The target is a putative sensory transduction regulator from Micrococcales.

Target sequence: MAFWTRDSRRGPSEEPDGAGQEPSAGPALSPLDLPDEHPTTTDPAVFPRPVSIDRVAEDLRRRGAGFSVADRTGELTTLWGTRSFVLSTLGDPPTILQVRGQWNREASIYHLDDILAFCNDWNMQRFWPKCYAQVRDDGAVLVRAENAYDLHAGINDAQLNQLVSSAFATTATFFAGLDARFPDPLLEAGA

Starting minibinder sequence: ELSREERRLAIRYLEYFFRIYFREHGGSPDFERFINRLRSFSDDELEAFFSHILNGGPFEEFLR

Folding the sequences together gives this model.
């Protein structure tokens, strides 16, 4: 077992508790996708507030996740398990949360058509994440998966925490499927 | 001690993380120097550094 799986604070997402699966099936998320119908108090931690990148950063801090802040854009980059994510807010004022994961390996250009078919099949069967391939200048095929959430009605801290966890989990599910379809030669060579 | 596979994977995961980081911070002409430094870590240093990044530790001194 690899040493990074022993870090229980952040471990690879193997344990979706069901709640993380359902938000990825819908279109761009709306206020109706939030679990709380009627907050009965004015508690700031429970009351929906506008999304902001600072609130996303605070959520990462509370879960013990490290991140860096891009100087020009304010976007957050984090390593979650073995996968890198970029978290950003869109709009002025911000109303959309975007979470983009990148595959932690690459494929040969000879696999491009099969990878595109895999991504297209996923996108046709699921609303989120939206998955796509990019060809790097040296011919390597990179794959990314992106969740976007419309939060114009606001989000409270507990809902934000669940939403970020769900984005990480659904993205991990996609990349696990990709790894199963395109086995990693490095793992076979080390066995 | 790390298996050969574990060492290769850990370095690969960090390379993809830092490639994103340098792109978001405007790139760095020293990316190859940085990667070469990463590849020179002992197994103990690599494991400690990987955990350090996972836990949100500062890494600016490593980038110099």
């Amino acid at each position: 077992m690899a040493f990074w799986t022993r870090d229980s604070r952040r471990g690879p997402s193997e344990e979706p508790d069901g709640a993380g699966q359902e938000p990825s099936a819908g279109p761009a998320l709306s206020p109706l996708d939030l679990p709380d119908e009627h907050p009965t108090t004015t508690d700031p931690a429970v009351f929906p507030r506008p999304v902001s990148i600072d609130r996303v950063a605070e959520d990462l801090r509370r879960r013990g996740a490290g991140f860096s802040v891009a100087d020009r854009t304010g976007e957050l980059t984090t390593l979650w398990g073995t996968r890198s994510f970029v978290l950003s807010t869109l709009g002025d004022p911000p109303t959309i949360l975007q979470v983009r994961g990148q595959w932690n390996r690459e494929a040969s250009i000879y696999h491009l058509d099969d990878i595109l078919a895999f991504c297209n099949d996923w996108n046709m069967q699921r609303f989120w994440p939206k998955c796509y391939a990019q060809v790097r200048d040296d011919g390597a095929v990179l794959v990314r998966a992106e969740n976007a959430y419309d939060l114009h009605a606001g989000i409270n801290d507990a809902q934000l925490n669940q939403l970020v966890s769900s984005a990480f989990a659904t993205t991990a599910t996609f990349f696990a499927g990709l790894d199963a379809r395109f086995p990693d030669p490095l793992l076979e060579a080390g066995a | 001690e790390l298996s050969r596979e574990e060492r290769r994977l850990a370095i690969r995961y960090l390379e993809y993380f830092f490639r994103i980081y340098f792109r978001e911070h405007g790139g760095s002409p020293d990316f190859e120097r940085f990667i070469n430094r990463l590849r020179s870590f002992s197994d103990d240093e690599l494991e400690a550094f990987f955990s350090h990044i996972l836990n949100g530790g500062p890494f600016e001194e490593f980038l110099r």

All structures and outcomes below are computed predictions, and none has been measured in an experiment.

## Step 1: Arg23

Binder Arg23, in the first helix, sits near the target's Arg144, which is also positive. What does Arg23→Glu do?

Prediction: Computed binding goes up sharply. Glu23 forms a salt bridge with Arg144, so attraction probably replaces repulsion. This variant becomes the parent sequence, on which further changes are made.

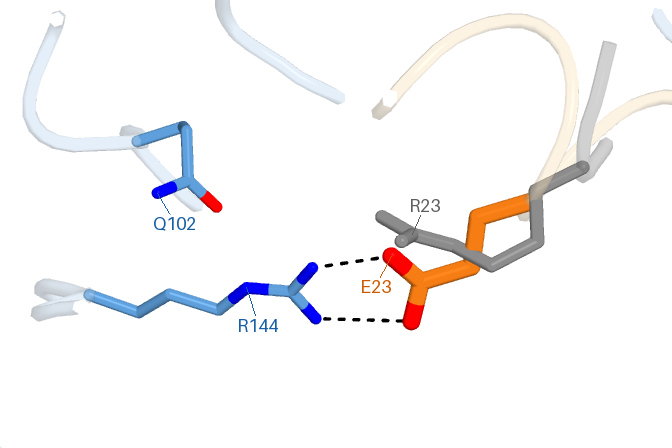
Arg23→Glu near target Gln102 and Arg144, with the old side chain gray, the new one orange and target residues blue. Dashes in these pictures mark polar contacts in a single prediction; the text follows the consensus of the predictions, so the two can differ.

## Step 2: Arg8

Binder Arg8 rests against target Leu186. How does Arg8→Gln fare?

Prediction: The change strongly destabilizes the modelled complex, and no reliable pose emerges. Glutamine may be too short to cover the leucine as arginine does.

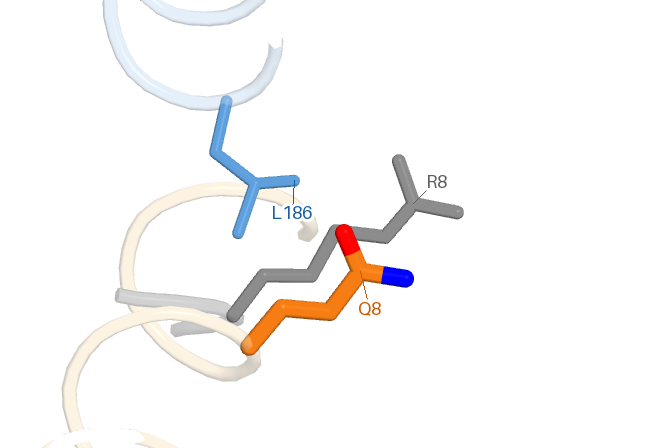
Arg8→Gln beside target Leu186.

## Step 3: Glu5 and Leu54

Binder Glu5 touches target Leu187, while Leu54, in the binder's third helix, meets target Gly66, Leu79 and Gly81. What follows from Glu5→Lys with Leu54→Lys?

Prediction: Computed binding goes down. Lys5 shifts to target Ala191, and Lys54 hydrogen-bonds to the Gly81 backbone, but binder Ile53 loses Leu79. Poorer hydrophobic packing may be responsible, though neither change is isolated.

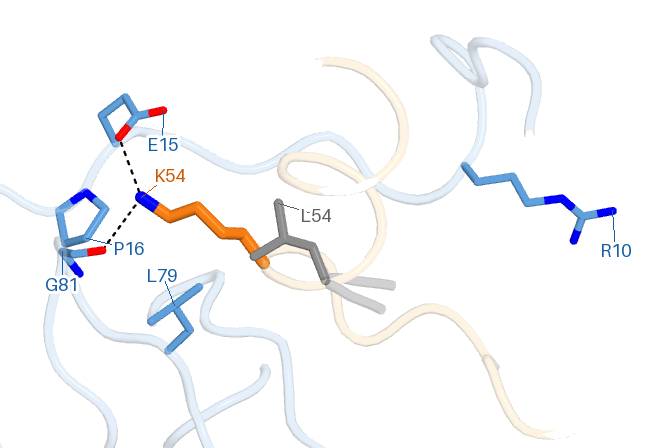
Leu54→Lys with target residues including Leu79 and Gly81.

## Step 4: Glu24, Ile53 and Gly56

Binder Glu24 pairs with target Arg100, Ile53 touches target Leu79, and Gly56 grazes target Gly66 and Phe67. What happens with Glu24→Arg, Ile53→Trp and Gly56→Asp?

Prediction: The variant is far less likely to bind, by the model, and its placement is uncertain. Repulsion from Arg100 or crowding by tryptophan could contribute.

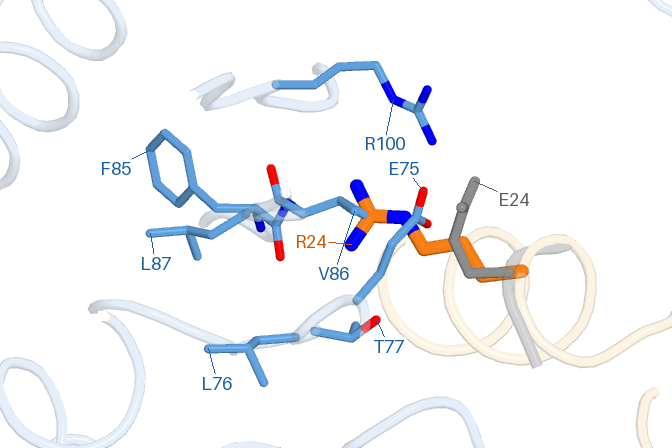
Glu24→Arg overlaid on the parent's pose, near target Glu75, Val86 and Arg100.

## Step 5: Arg12

Binder Arg12 lies along target Arg105, hydrogen-bonds to the target's Asn104 backbone and forms a salt bridge with its Asp184. What is the effect of Arg12→Gln?

Prediction: Computed binding falls steeply, leaving no dependable pose. A neutral side chain cannot keep the salt bridge, which is a likely cause.

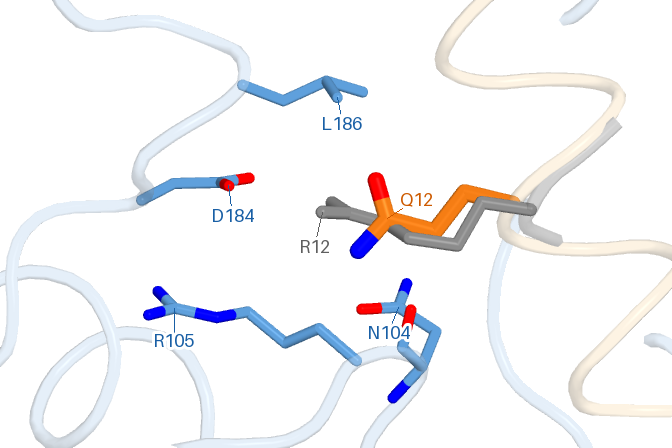
Arg12→Gln overlaid on the parent's pose, near target Asn104, Arg105 and Asp184.

## Step 6: Ile20 and Tyr21

Binder Ile20 contacts target Val86 and Gln102, and Tyr21 contacts target Ser68. How do Ile20→Leu and Tyr21→Ala affect the complex?

Prediction: They are expected to destabilize it greatly, and the model cannot settle on a pose. Either the lost ring or the altered branching could disturb packing.

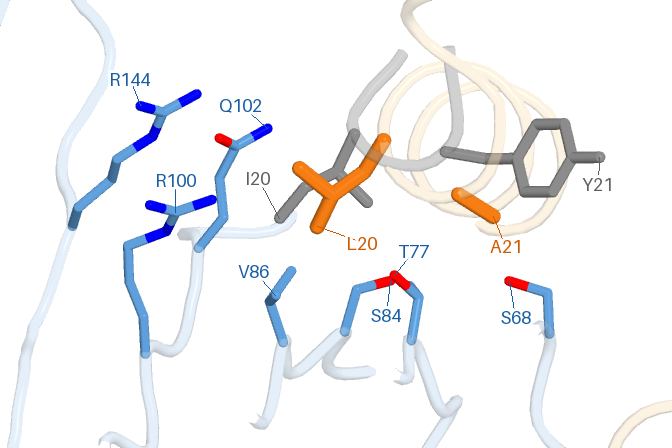
Ile20→Leu and Tyr21→Ala near target Ser68, Val86 and Gln102.

## Step 7: Ile20

The parent sequence still has Ile20 against target Val86 and Gln102. What does Ile20→Leu do alone?

Prediction: Computed binding again drops sharply, with no trustworthy pose. Leucine's shape seems to fit poorly among the present neighbours.

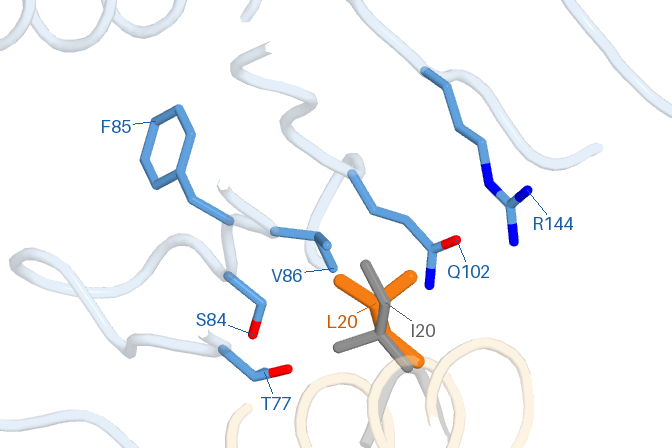
Ile20→Leu near target Ser84, Val86 and Gln102.

## Step 8: Glu6, Arg8 and Ala10

Binder Glu6 touches target Ala2, Arg8 touches target Leu186, and Ala10 sits against target Phe3 and Trp4. What comes of Glu6→Gly, Arg8→Gln and Ala10→Leu?

Prediction: Binding becomes much less likely, by the model. The binder adopts another pose, with Gly6 and Leu10 near target Gln159 and Gln8 lacking a stable partner. Arg8→Gln, already harmful alone, could be enough to explain this.

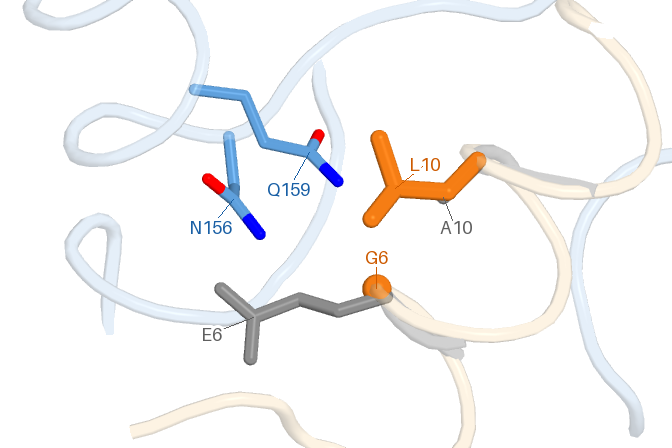
Glu6→Gly and Ala10→Leu near target Asn156 and Gln159, with the parent overlaid on the variant's pose.

## Step 9: Arg12, Tyr21 and Ser51

Binder Arg12 pairs with target Asp184, Tyr21 meets target Ser68, and Ser51 brushes target Asp7. What about Arg12→Lys, Tyr21→Phe and Ser51→Lys?

Prediction: The modelled complex is severely destabilized, and its geometry is unclear. Lys12 keeps the charge but may miss arginine's hydrogen bonds, although the other changes could also matter.

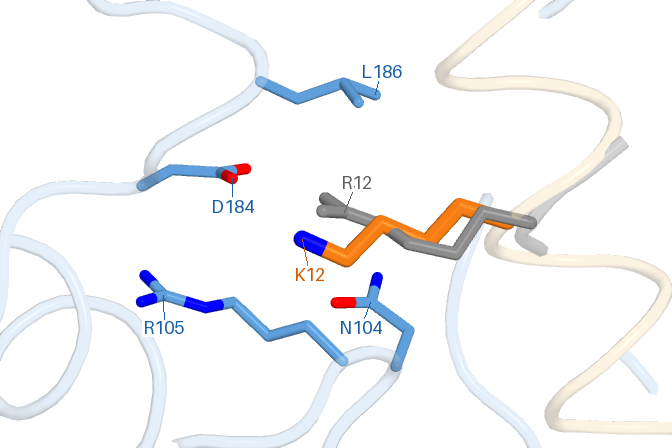
Arg12→Lys overlaid on the parent's pose, near target Arg105 and Asp184.

## Step 10: Tyr21 and Glu47

Binder Tyr21 touches target Ser68, while Glu47 touches target Phe3 and pairs with target Arg6. How do Tyr21→Asn and Glu47→Asp fare?

Prediction: Computed binding plunges, and the binder cannot be placed reliably. Both side chains are shorter and may fail to reach their partners.

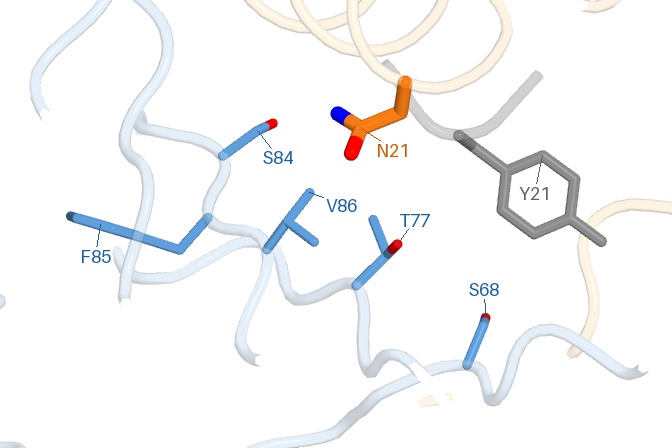
Tyr21→Asn overlaid on the parent's pose, near target Ser68 and Thr77.

## Step 11: Ile20 and Glu24

Binder Ile20 and Glu24 both touch target Val86, and Glu24 pairs with target Arg100 but lies near the target's negative Glu75. What results from Ile20→Leu with Glu24→Ser?

Prediction: The pair is expected to stabilize the complex, and it enters the parent sequence. Leu20 contacts target Ser84, Phe85, Val86 and Gln102, while Ser24 hydrogen-bonds to Glu75. Only Ser24 distinguishes this variant from step 7, so a smaller, uncharged neighbour may relieve repulsion and let leucine settle in.

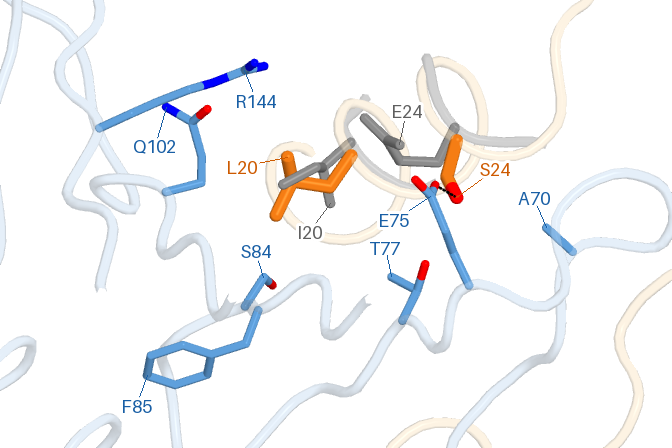
Ile20→Leu and Glu24→Ser near target Glu75, Ser84, Phe85 and Gln102.

## Step 12: Glu5, Tyr16 and His25

Binder Glu5 now touches target Ala189, Tyr16 meets target Gln102, Asn104, Arg105 and Glu106, and His25 touches target Ala70. What do Glu5→Lys, Tyr16→Thr and His25→Asp do?

Prediction: Computed binding goes up, and all three join the parent sequence. Lys5 lies against target Leu186 and Leu187, Thr16 keeps Gln102 and Asn104, and Asp25 hydrogen-bonds to the backbone of target Asp71 and Arg72. The helix may be better anchored at both ends, but no single change can take the credit.

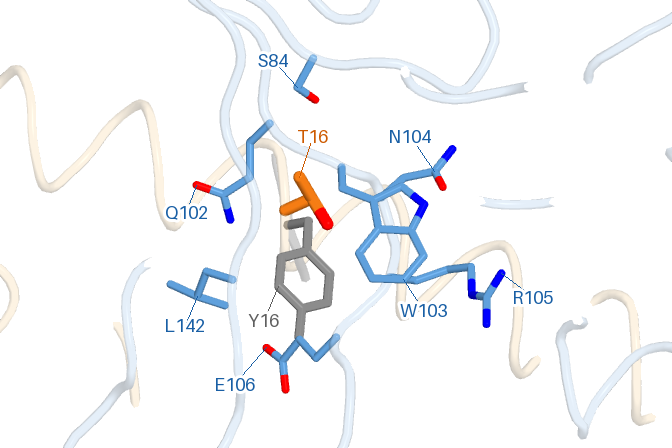
Tyr16→Thr near target Gln102, Asn104, Arg105 and Glu106.

## Step 13: Glu6, Arg12 and Phe59

Binder Glu6 hydrogen-bonds to the target's Phe3 backbone, Arg12 pairs with target Asp184, and Phe59 touches target Ser68. What follows from Glu6→Gln, Arg12→Leu and Phe59→Glu?

Prediction: The model finds binding far less likely and gives no clear pose. Losing the salt bridge is a plausible cause, as in step 5, though the other changes may add to it.

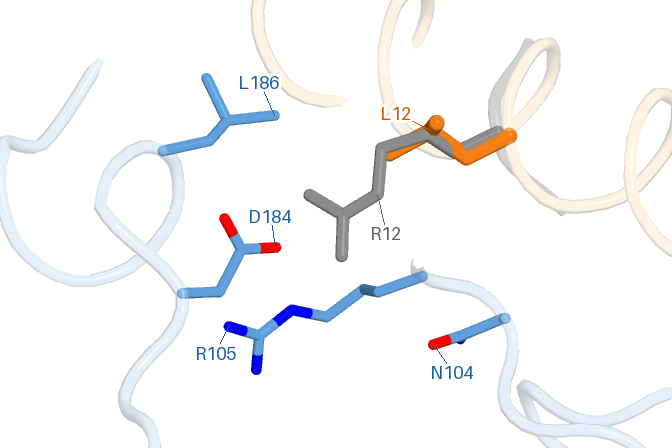
Arg12→Leu near target Arg105, Asp184 and Leu186.

## Step 14: Glu47

Binder Glu47 touches target Phe3 and forms a salt bridge with target Arg6. What does the charge reversal Glu47→Arg do?

Prediction: Computed binding is about the same, and the parent sequence stays. Arg47 loses the bridge but keeps Phe3, and binder Tyr21 gains a hydrogen bond to the target's Val69 backbone. This bridge appears dispensable.

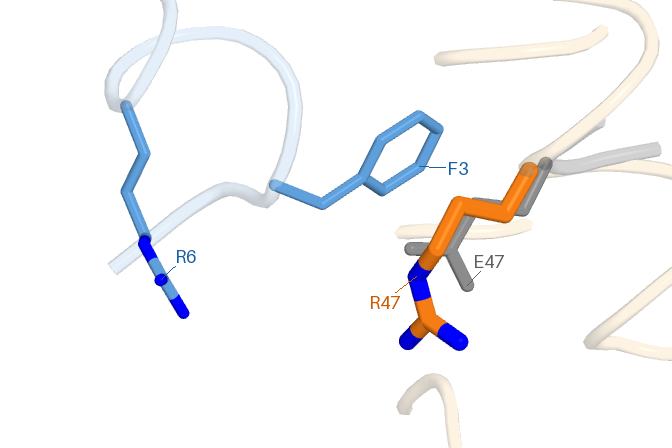
Glu47→Arg beside target Phe3 and Arg6.

## Step 15: Ala10 and Ser51

Binder Ala10 sits against target Phe3 and Trp4, and Ser51 skims target Arg10. How do Ala10→Leu and Ser51→Gln fare?

Prediction: Modelled stability is essentially unchanged, and neither change is kept. Neither new residue holds a lasting contact, and binder Leu2, Leu9 and Tyr13 lose contacts with Phe3 or Trp4. The contacts do not explain why this costs so little.

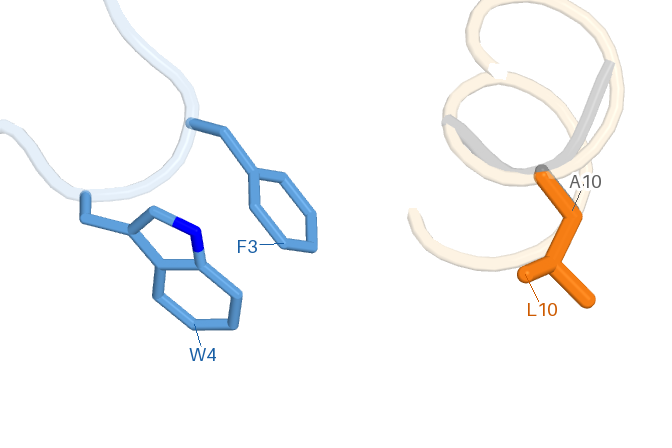
Ala10→Leu with target Phe3 and Trp4.

## Step 16: Leu9, Asp25 and Phe50

Binder Leu9 touches target Trp4 and Leu186, Asp25 bonds to the target's Asp71 and Arg72 backbone, and Phe50 meets target Phe3, Trp4 and Leu79. What happens with Leu9→Val, Asp25→His and Phe50→Ile?

Prediction: Computed binding goes down. Val9 trades Trp4 for target Met1, His25 lacks the backbone hydrogen bonds, and Ile50 loses Leu79. Any of these losses could contribute.

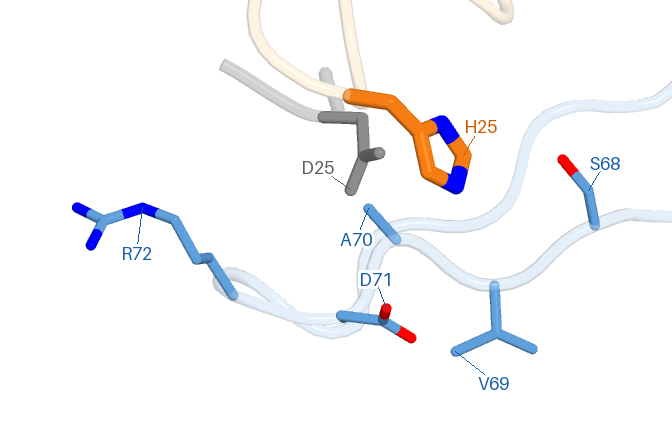
Asp25→His near target Ala70, Asp71 and Arg72.

## What the predictions favor

The best design is the parent sequence from step 12, carrying Glu5→Lys, Tyr16→Thr, Ile20→Leu, Arg23→Glu, Glu24→Ser and His25→Asp. By the model, it is far more likely to bind than the starting design.

Final sequence: ELSRKERRLAIRYLETFFRLYFESDGGSPDFERFINRLRSFSDDELEAFFSHILNGGPFEEFLR

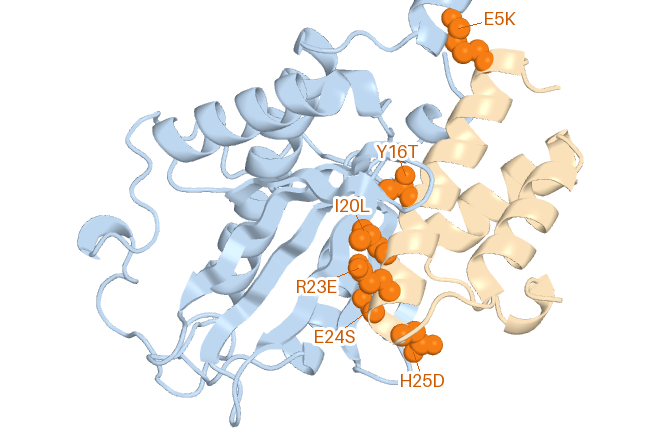
The final complex, with the target pale blue, the binder pale orange and side chains that differ from the start as orange spheres.

The binder's first helix carries most of the interface. The clearest preferences are for an acidic residue at position 23, facing target Arg100 and Arg144, and for arginines at 8 and 12, against target Leu186 and Asp184 respectively. Leucine at 20 is favored with a small, polar serine at 24, beside target Glu75. Binder Lys5, Thr16 and Asp25 are supported only as a group.

Binder Leu9, Tyr13, Phe17, Phe50, Ile53 and Leu54 cover the target's hydrophobic Phe3, Trp4 and Leu79. Combined changes suggest keeping large nonpolar side chains there, and tyrosine at 21. Binder positions 10, 47 and 51 appear more tolerant.

The predictions argue against a positive charge at binder position 23, replacing Arg8 or Arg12, and introducing Leu20 while Glu24 remains.